# Tuning a minibinder against a flagellin N-terminal domain-containing protein

The target is a flagellin N-terminal domain-containing protein from unclassified Candidatus Melainabacteria, possibly just one domain of it.

Target sequence: MAVQTQTKRYRETAEESGKGRQLSGLFSIISNNLLLATEVLSTDCKVKTVSELESLSRKARILAKELASNTCNLRHEDLVEKISLLKNKMLSLVEDLTNELAKLDASKNSNQRVIEDIILAKRLLRDSQRGLVTIKD

Starting binder, 82 residues: RKRRKLKIAMLLNRLYLNMFEKYYGDDDADELFEDFASFIEFFNKKDVDLDEAEDILADYDDDDPEEAVKRLVKMREEDKRQ

Predicted starting complex, target first:
Amino acid sequence: MAVQTQTKRYRETAEESGKGRQLSGLFSIISNNLLLATEVLSTDCKVKTVSELESLSRKARILAKELASNTCNLRHEDLVEKISLLKNKMLSLVEDLTNELAKLDASKNSNQRVIEDIILAKRLLRDSQRGLVTIKD
Amino acid sequence: RKRRKLKIAMLLNRLYLNMFEKYYGDDDADELFEDFASFIEFFNKKDVDLDEAEDILADYDDDDPEEAVKRLVKMREEDKRQ
């Protein structure tokens, strides 16, 4: 009884753990990309944008830890909702950075390093979005 | 040195994304993901040869991310032998 129960739970956990481990790694990468974007922009952009990137990075890290846990109770509905929130916030941040680039491009006072930093931060956000698009269903 | 390590971290994140796109949901790929995670731990704890890491990460075929991981693991094993 105990061995059979453990085997059944192990088998189900192993199948979910394969996707869970891979998803955990994905959200760790997303957290890292967001943290790198924060570092790149820390002296160049509005405090609010940097703060939102940091907050989003923490949310992605928490999700990665939840998915790595052997006792994870995260339901599919909860994961879909968390992914949707991340997607929406990333879209908003990309829009904010795109608007900032447009303002700098229109200004003769543009700092080339700030422009490059914003482009790099946008790339980090788009890479993160790329990973989320791969998750079907 | 810090800026260089940031560039390489971005390339490592991109390598993971290439792995994820090709193998997400594939149980046969578990060893690949474990090898990558092991290299990340090594990269974060050791003074890694940044030139060699960048060469591997810049030159691999996006459709063959497992080859890049194999080269990174080999780099780690060569460091252990010293």

The site spans two helical stretches of the target, Gly18 to Val40 and Arg113 to Thr134. It mixes greasy side chains, such as Leu26, Ile29 and Leu36, with polar and charged ones, such as Gln22, Asn33, Asp127 and Arg130. The binder meets it with its first helix, a short loop and part of its second helix.

All structures and outcomes here are computed, not measured. Each variant is compared with the baseline, the best design up to that point, and mutations always refer to the binder.

## 1. L17F

Q: Is L17F predicted to bind the target better or worse than the baseline?

A: Far worse. Leu17, on the binder's first helix, rests against target Asp127. Phenylalanine keeps that contact and reaches target Leu26 and Gly131, but binder Asn18 loses its hydrogen bond to target Arg130, and binder Phe20 leaves target Gln22. The rigid ring may be too bulky for its neighbours to stay seated. The baseline keeps leucine.

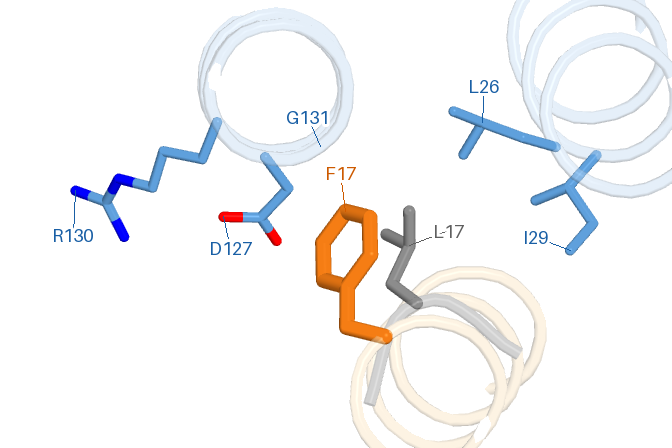
L17F near target Leu26, Asp127 and Gly131, with the old side chain gray, the new one orange and target residues blue. Only one of the repeated predictions is pictured each time, with dashes for its possible hydrogen bonds; some don't hold up in repeat predictions, and the text doesn't count them.

## 2. F20Y

Q: How does predicted binding shift, if at all, with F20Y?

A: It shifts downward. Phe20, late in the first helix, lies among target Gln22, Leu23, Leu26, Thr134 and Ile135, bridging both stretches. Tyrosine holds only Thr134 and Ile135. The binder moves, losing the hydrogen bonds from its Asn13 and Asn18. A hydroxyl is probably hard to accommodate in this largely nonpolar spot, and the mutation is dropped.

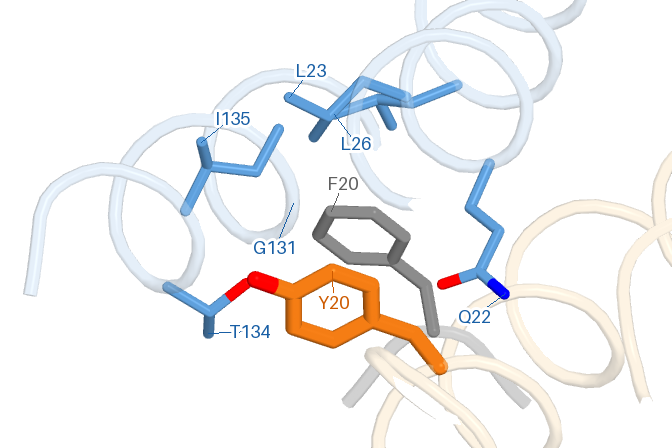
F20Y with target Gln22, Leu23, Leu26, Thr134 and Ile135.

## 3. N44M

Q: What does N44M do to predicted affinity?

A: It raises it. Asn44, on the binder's second helix, has no lasting contact with the target, whereas methionine reaches target Leu36. Binder Leu6 also picks up target Val40 and Leu120. A long, flexible, nonpolar side chain plausibly extends the greasy patch shared by the two proteins. N44M joins the baseline.

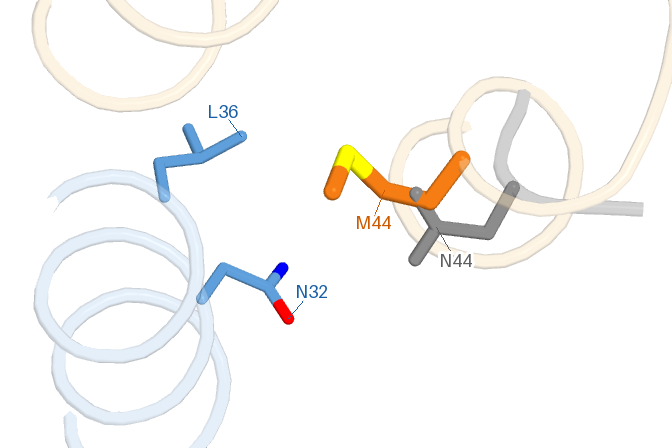
N44M beside target Asn32 and Leu36, with the old binder laid onto the new pose.

## 4. Y16F/F20M/E34H

Q: Does Y16F/F20M/E34H make the modelled association less stable?

A: Yes, it becomes less stable. On the first helix, Phe16 still covers target Gly25, Leu26 and Ile29 but lacks the hydroxyl that bonds to the backbone of target Gln22. Met20 keeps target Thr134 while losing Leu26 and Ile135. On the second helix, His34 gives up the salt bridge from Glu34 to target Arg21. Any of these could contribute, and none is kept.

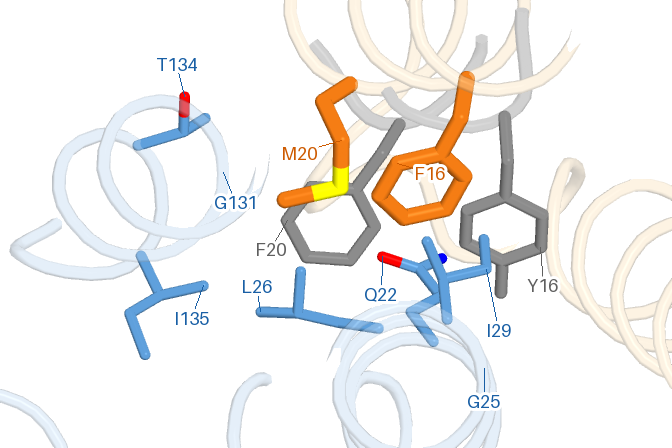
Y16F/F20M among target Gln22, Gly25, Leu26, Ile29, Thr134 and Ile135.

## 5. Y24A

Q: Does Y24A retain less predicted affinity than the baseline?

A: No, it holds more. Tyr24, in the binder's loop, leans on target Gln22 and Leu23, while alanine only grazes Gln22. Farther away, binder Arg3 gains contact with target Leu120. The contacts do not readily explain the gain, though the large ring may fit awkwardly here. Y24A is carried forward.

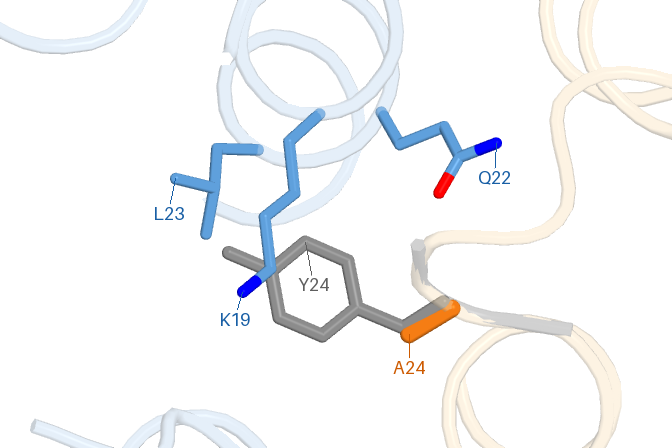
Y24A near target Lys19, Gln22 and Leu23.

## 6. E31D

Q: Is E31D predicted to be a gain-of-affinity mutation?

A: No, affinity is about unchanged. Neither glutamate nor aspartate engages the target from this second-helix position. The swap preserves the negative charge and shortens the side chain by one carbon, so little effect is unsurprising. The baseline stays as it is.

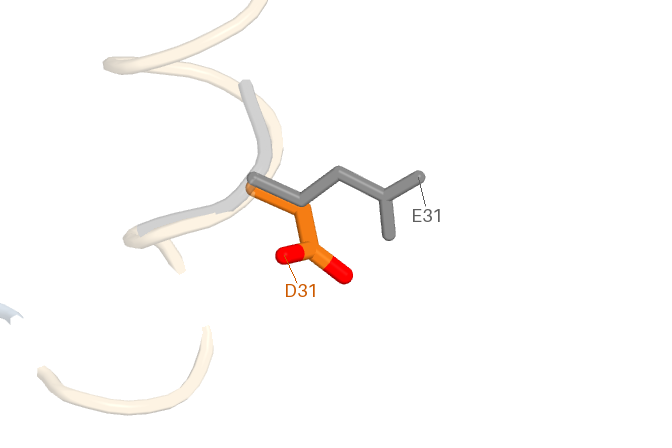
E31D, with no target residue close enough to be drawn.

## 7. L17V

Q: Would L17V be expected to bind better or worse than the baseline?

A: Worse. In the current baseline, binder Leu17 touches target Ile29, Asp127 and Arg130. Valine trades these for Gly131, and the hydrogen bonds from binder Asn13 to target Asn33 and binder Asn18 to target Arg130 disappear. With both a larger and a smaller side chain faring worse, this position appears to need leucine's size and shape. Leucine stays.

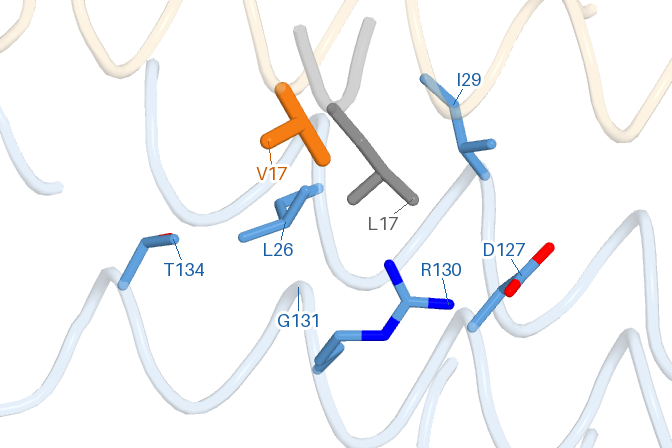
L17V near target Ile29, Asp127, Arg130 and Gly131.

## 8. R3L/D30E/E34V

Q: Which way, if any, does R3L/D30E/E34V move predicted binding?

A: It hardly moves. Early in the first helix, Leu3 loses arginine's salt bridge to target Asp117 but also ends its like-charge encounter with target Arg113. On the second helix, Val34 gives up a salt bridge to target Arg21, while the longer Glu30 forms one and keeps the hydrogen bond to target Gln22. Gains and losses may cancel, and the baseline is unchanged.

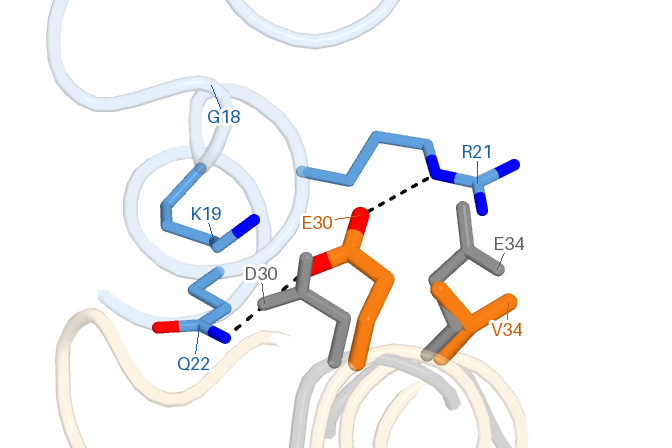
D30E/E34V with target Gly18, Lys19, Arg21 and Gln22.

## 9. N13D

Q: What is the predicted effect of N13D on affinity?

A: It lowers it sharply. Asn13, midway along the first helix, sits against target Ile29 and Asn33 and hydrogen-bonds to the latter. Aspartate keeps only Ile29, and binder Leu17 loses target Ile29 and Asp127. Although similar in shape to asparagine, aspartate is charged and its side chain cannot donate a hydrogen bond, which probably suits this spot poorly. It is not adopted.

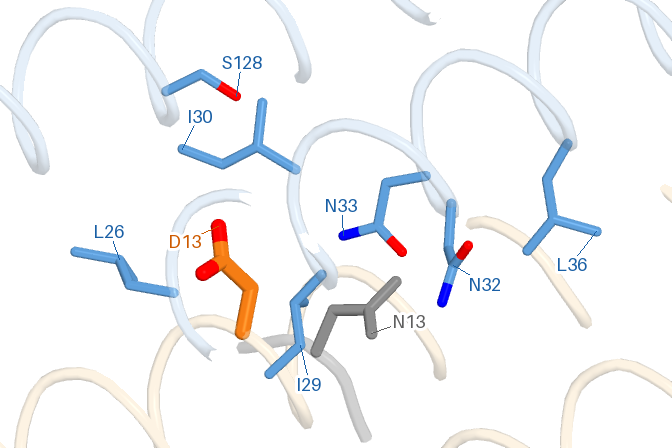
N13D near target Ile29, Asn32 and Asn33.

## 10. A24E

Q: Is the complex predicted to be less stable with A24E?

A: No, stability is about the same. Where binder Ala24 just brushes target Gln22, glutamate forms a salt bridge with target Lys19 and a hydrogen bond to the backbone of target Lys136. Such bonds from a loop may barely repay the cost of shedding water and fixing a flexible side chain. Alanine remains.

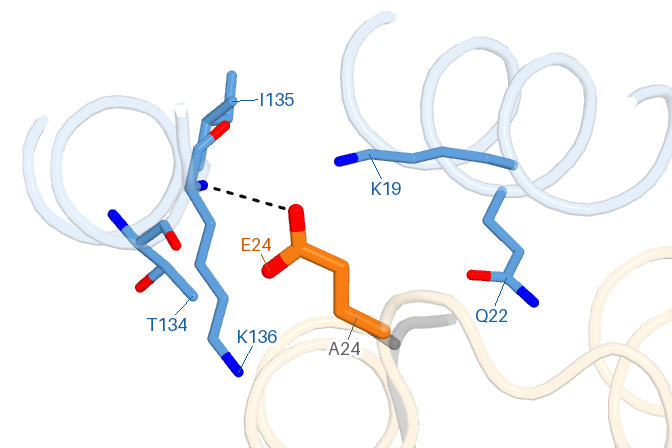
A24E with target Lys19, Gln22 and Lys136.

## 11. L6Y

Q: Does L6Y keep less of the predicted affinity than the baseline does?

A: No, it keeps about the same. Leu6, on the first helix, contacts target Leu36, Val40 and Leu120. Tyrosine holds Leu36 and Val40 and exchanges Leu120 for packing and a hydrogen bond with target Glu39. There seems to be room for a ring, but no net benefit, so the baseline stands.

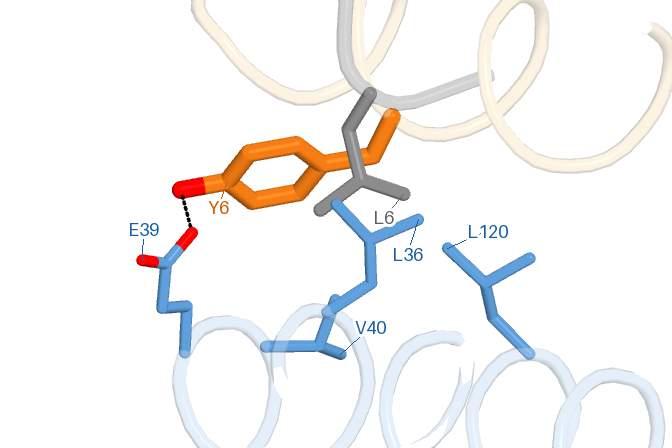
L6Y among target Leu36, Glu39, Val40 and Leu120.

## 12. R1M/L6I/E31D

Q: Does R1M/L6I/E31D bring a gain in predicted affinity?

A: Yes, affinity improves. At the binder's tip, Arg1 lies near the similarly charged target Arg113, whereas Met1 settles on target Leu36. Ile6 keeps target Leu36 and Val40 but loses Leu120, and Asp31 makes no steady contact. Binder Asn13 adds a hydrogen bond to target Asn32.

Replacing repulsion with nonpolar packing is a plausible explanation, and E31D alone makes little difference, but neither R1M nor L6I is tested separately. All three enter the baseline.

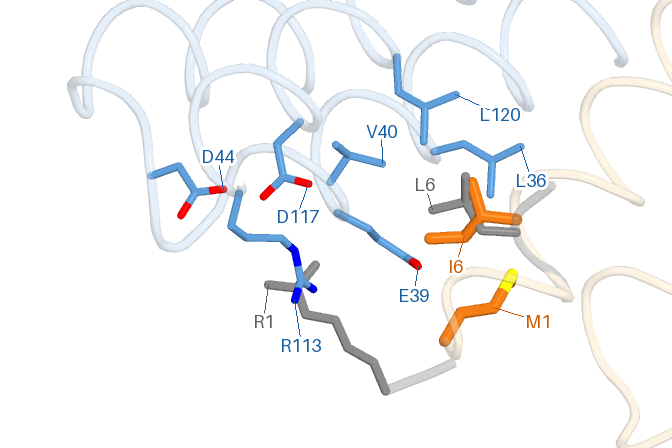
R1M/L6I with target Leu36, Val40, Arg113 and Leu120.

## 13. Y16S

Q: Is predicted binding better or worse with Y16S?

A: Far worse. Binder Tyr16 lies across target Gly25, Leu26 and Ile29 and hydrogen-bonds to the backbone of target Gln22. Serine also has a hydroxyl but is much shorter, and it touches only Ile29. The binder shifts, and its Arg14 loses a salt bridge to target Asp127. The ring likely acts as an anchor, filling the space beside the target's glycine. Tyrosine is retained.

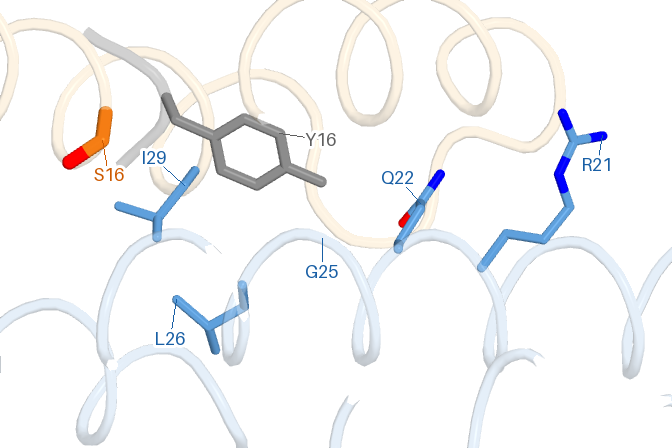
Y16S with target Gln22, Gly25, Leu26 and Ile29.

## 14. R3Y/E34M/I40L

Q: How, if at all, does modelled binding change with R3Y/E34M/I40L?

A: It drops steeply. Binder Tyr3 replaces the salt bridge to target Asp117 with a hydrogen bond and also touches target Leu120. On the second helix, Met34 and Leu40 turn glancing contacts into firmer ones, Met34 with target Arg21 and Ala68, and Leu40 with target Gly25, Ser28 and Ile29.

However, the pose changes, pulling binder Met1 off target Leu36 and breaking the bond from binder Asn13 to target Asn32. The new contacts may come at the expense of the overall fit. No single mutation can be blamed, and all are discarded.

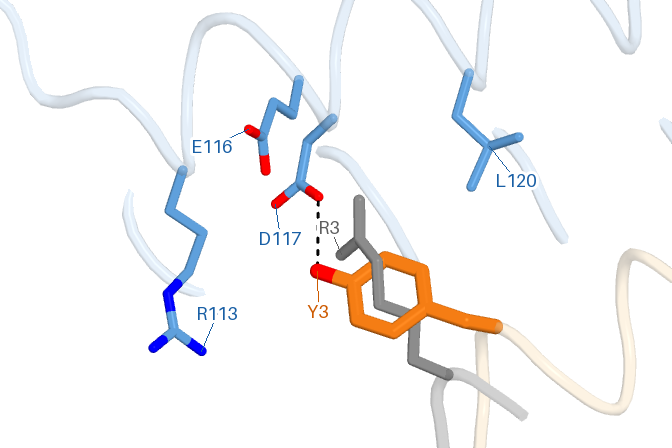
R3Y near target Arg113, Glu116, Asp117 and Leu120.

## 15. R3K/N13L/D30L

Q: What happens to predicted affinity with R3K/N13L/D30L?

A: It falls. Binder Lys3 pairs with target Glu116 instead of Asp117. Leu13 nestles against target Ile29, Ile30 and Asp127 but cannot make asparagine's hydrogen bonds to target Asn32 and Asn33. Leu30 likewise touches target Gln22 without aspartate's hydrogen bond. Losing these polar links may matter, as N13D also suggests for position 13, but the effects cannot be separated. The baseline holds.

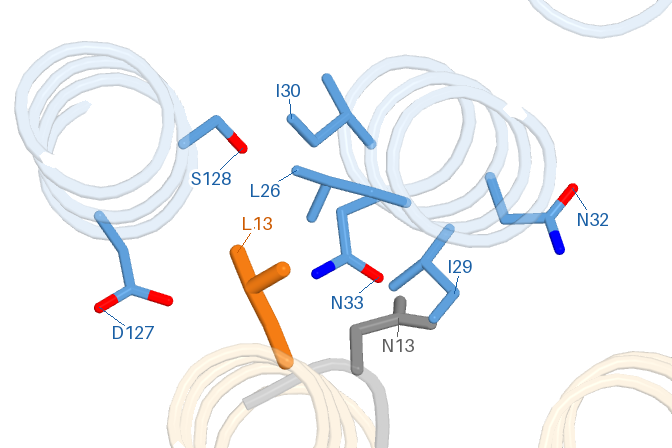
N13L among target Ile29, Ile30, Asn32, Asn33 and Asp127.

## 16. M10A

Q: Does M10A destabilize the modelled association?

A: No, stability stays about level. Met10, on the first helix, rests on target Leu120, Arg123 and Leu124. Alanine makes only faint contact with Arg123, Leu124 and the target's Asn33 and Leu36. Methionine's packing seems to contribute less than its appearance suggests, for reasons the contacts leave unclear. The baseline keeps Met10.

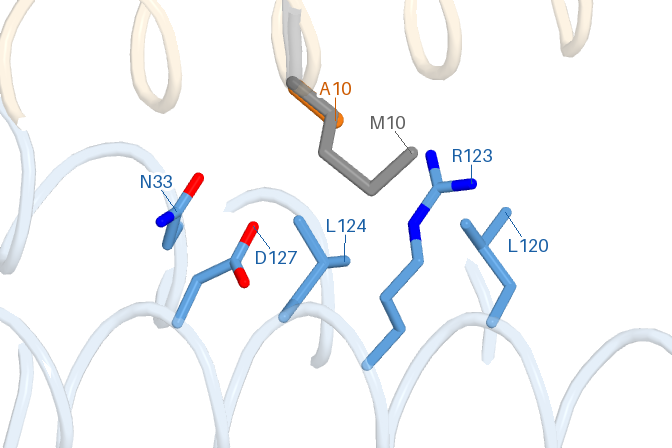
M10A with target Asn33, Leu120, Arg123 and Leu124.

## 17. D30T

Q: Is D30T expected to retain less affinity than the baseline?

A: No, about the same. Like binder Asp30, threonine touches target Gly18 and hydrogen-bonds to target Gln22, and it adds contact with target Arg21. A neutral hydroxyl apparently serves as well as a carboxylate here. With no clear gain, aspartate stays.

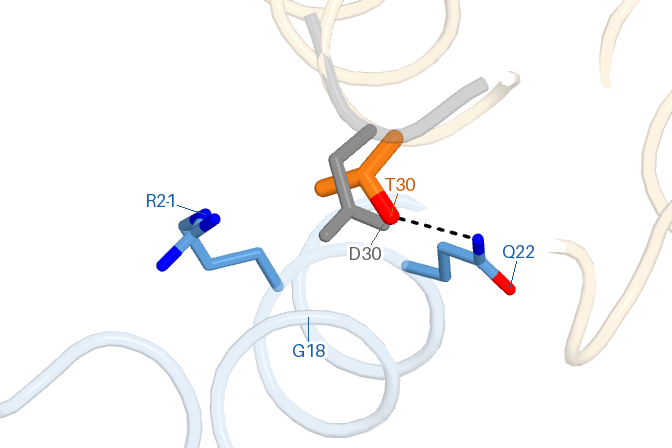
D30T beside target Gly18, Arg21 and Gln22.

## 18. D27E

Q: Does D27E count as a gain-of-affinity mutation in the prediction?

A: No, affinity is essentially unchanged. Asp27, at the start of the binder's second helix, only skims target Gly18, and glutamate finds no steady partner. The charge is conserved and there is probably little contact to lose. The baseline is unaltered.

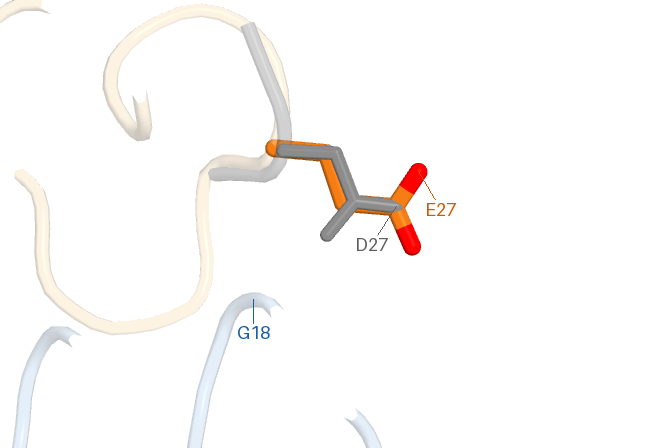
D27E near target Gly18.

## 19. K2S/D30T/A37K

Q: Would K2S/D30T/A37K be predicted to bind better or worse than the baseline?

A: Neither; about the same. Binder position 2 stays clear of the target as lysine or serine, and Thr30 repeats the contacts it makes in D30T alone. On the second helix, Ala37 barely reaches target Gly25, while Lys37 lies against it and hydrogen-bonds to target Ser24. These additions bring no evident net benefit and are not kept.

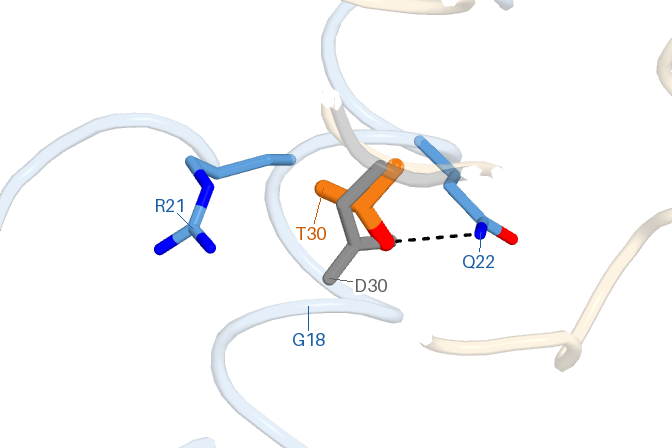
D30T with target Gly18, Arg21 and Gln22.

## The best design

The best design is variant 12, which carries R1M/L6I/Y24A/E31D/N44M. It is predicted to bind far better than the starting binder, and its interface is modelled with confidence.

Final sequence: MKRRKIKIAMLLNRLYLNMFEKYAGDDDADDLFEDFASFIEFFMKKDVDLDEAEDILADYDDDDPEEAVKRLVKMREEDKRQ

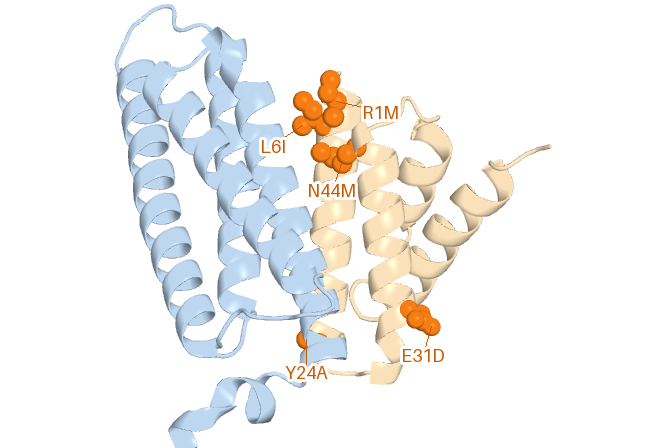
The whole final complex, with the target pale blue, the binder pale orange and side chains that differ from the start as orange spheres.

## What this target wants from a binder

The predictions favor a closely fitted core on the binder's first helix. Position 13 prefers a neutral amide that bonds to target Asn32 and Asn33. Position 16 prefers tyrosine, with its ring over target Gly25, Leu26 and Ile29. Position 17 favors leucine, and position 20 favors phenylalanine bridging target Leu26 and Thr134. Binder Arg14, Asn18 and Glu21 add polar links to target Asp127 and Arg130, though they are never mutated.

Around that core, the predictions favor nonpolar side chains near target Leu36: methionine at binder position 44 and, tested only within one combined variant, Met1 and Ile6. Loop position 24 does better with alanine than tyrosine and also accepts glutamate. Position 30 tolerates aspartate or threonine, both bonding to target Gln22, and the single swaps at positions 10, 27 and 31 matter little.

The predictions argue against aspartate at binder position 13, serine at 16, phenylalanine or valine at 17, and tyrosine at 20. Extra contacts are no guarantee of stronger predicted binding, especially when they come with a shifted pose or broken hydrogen bonds in the core.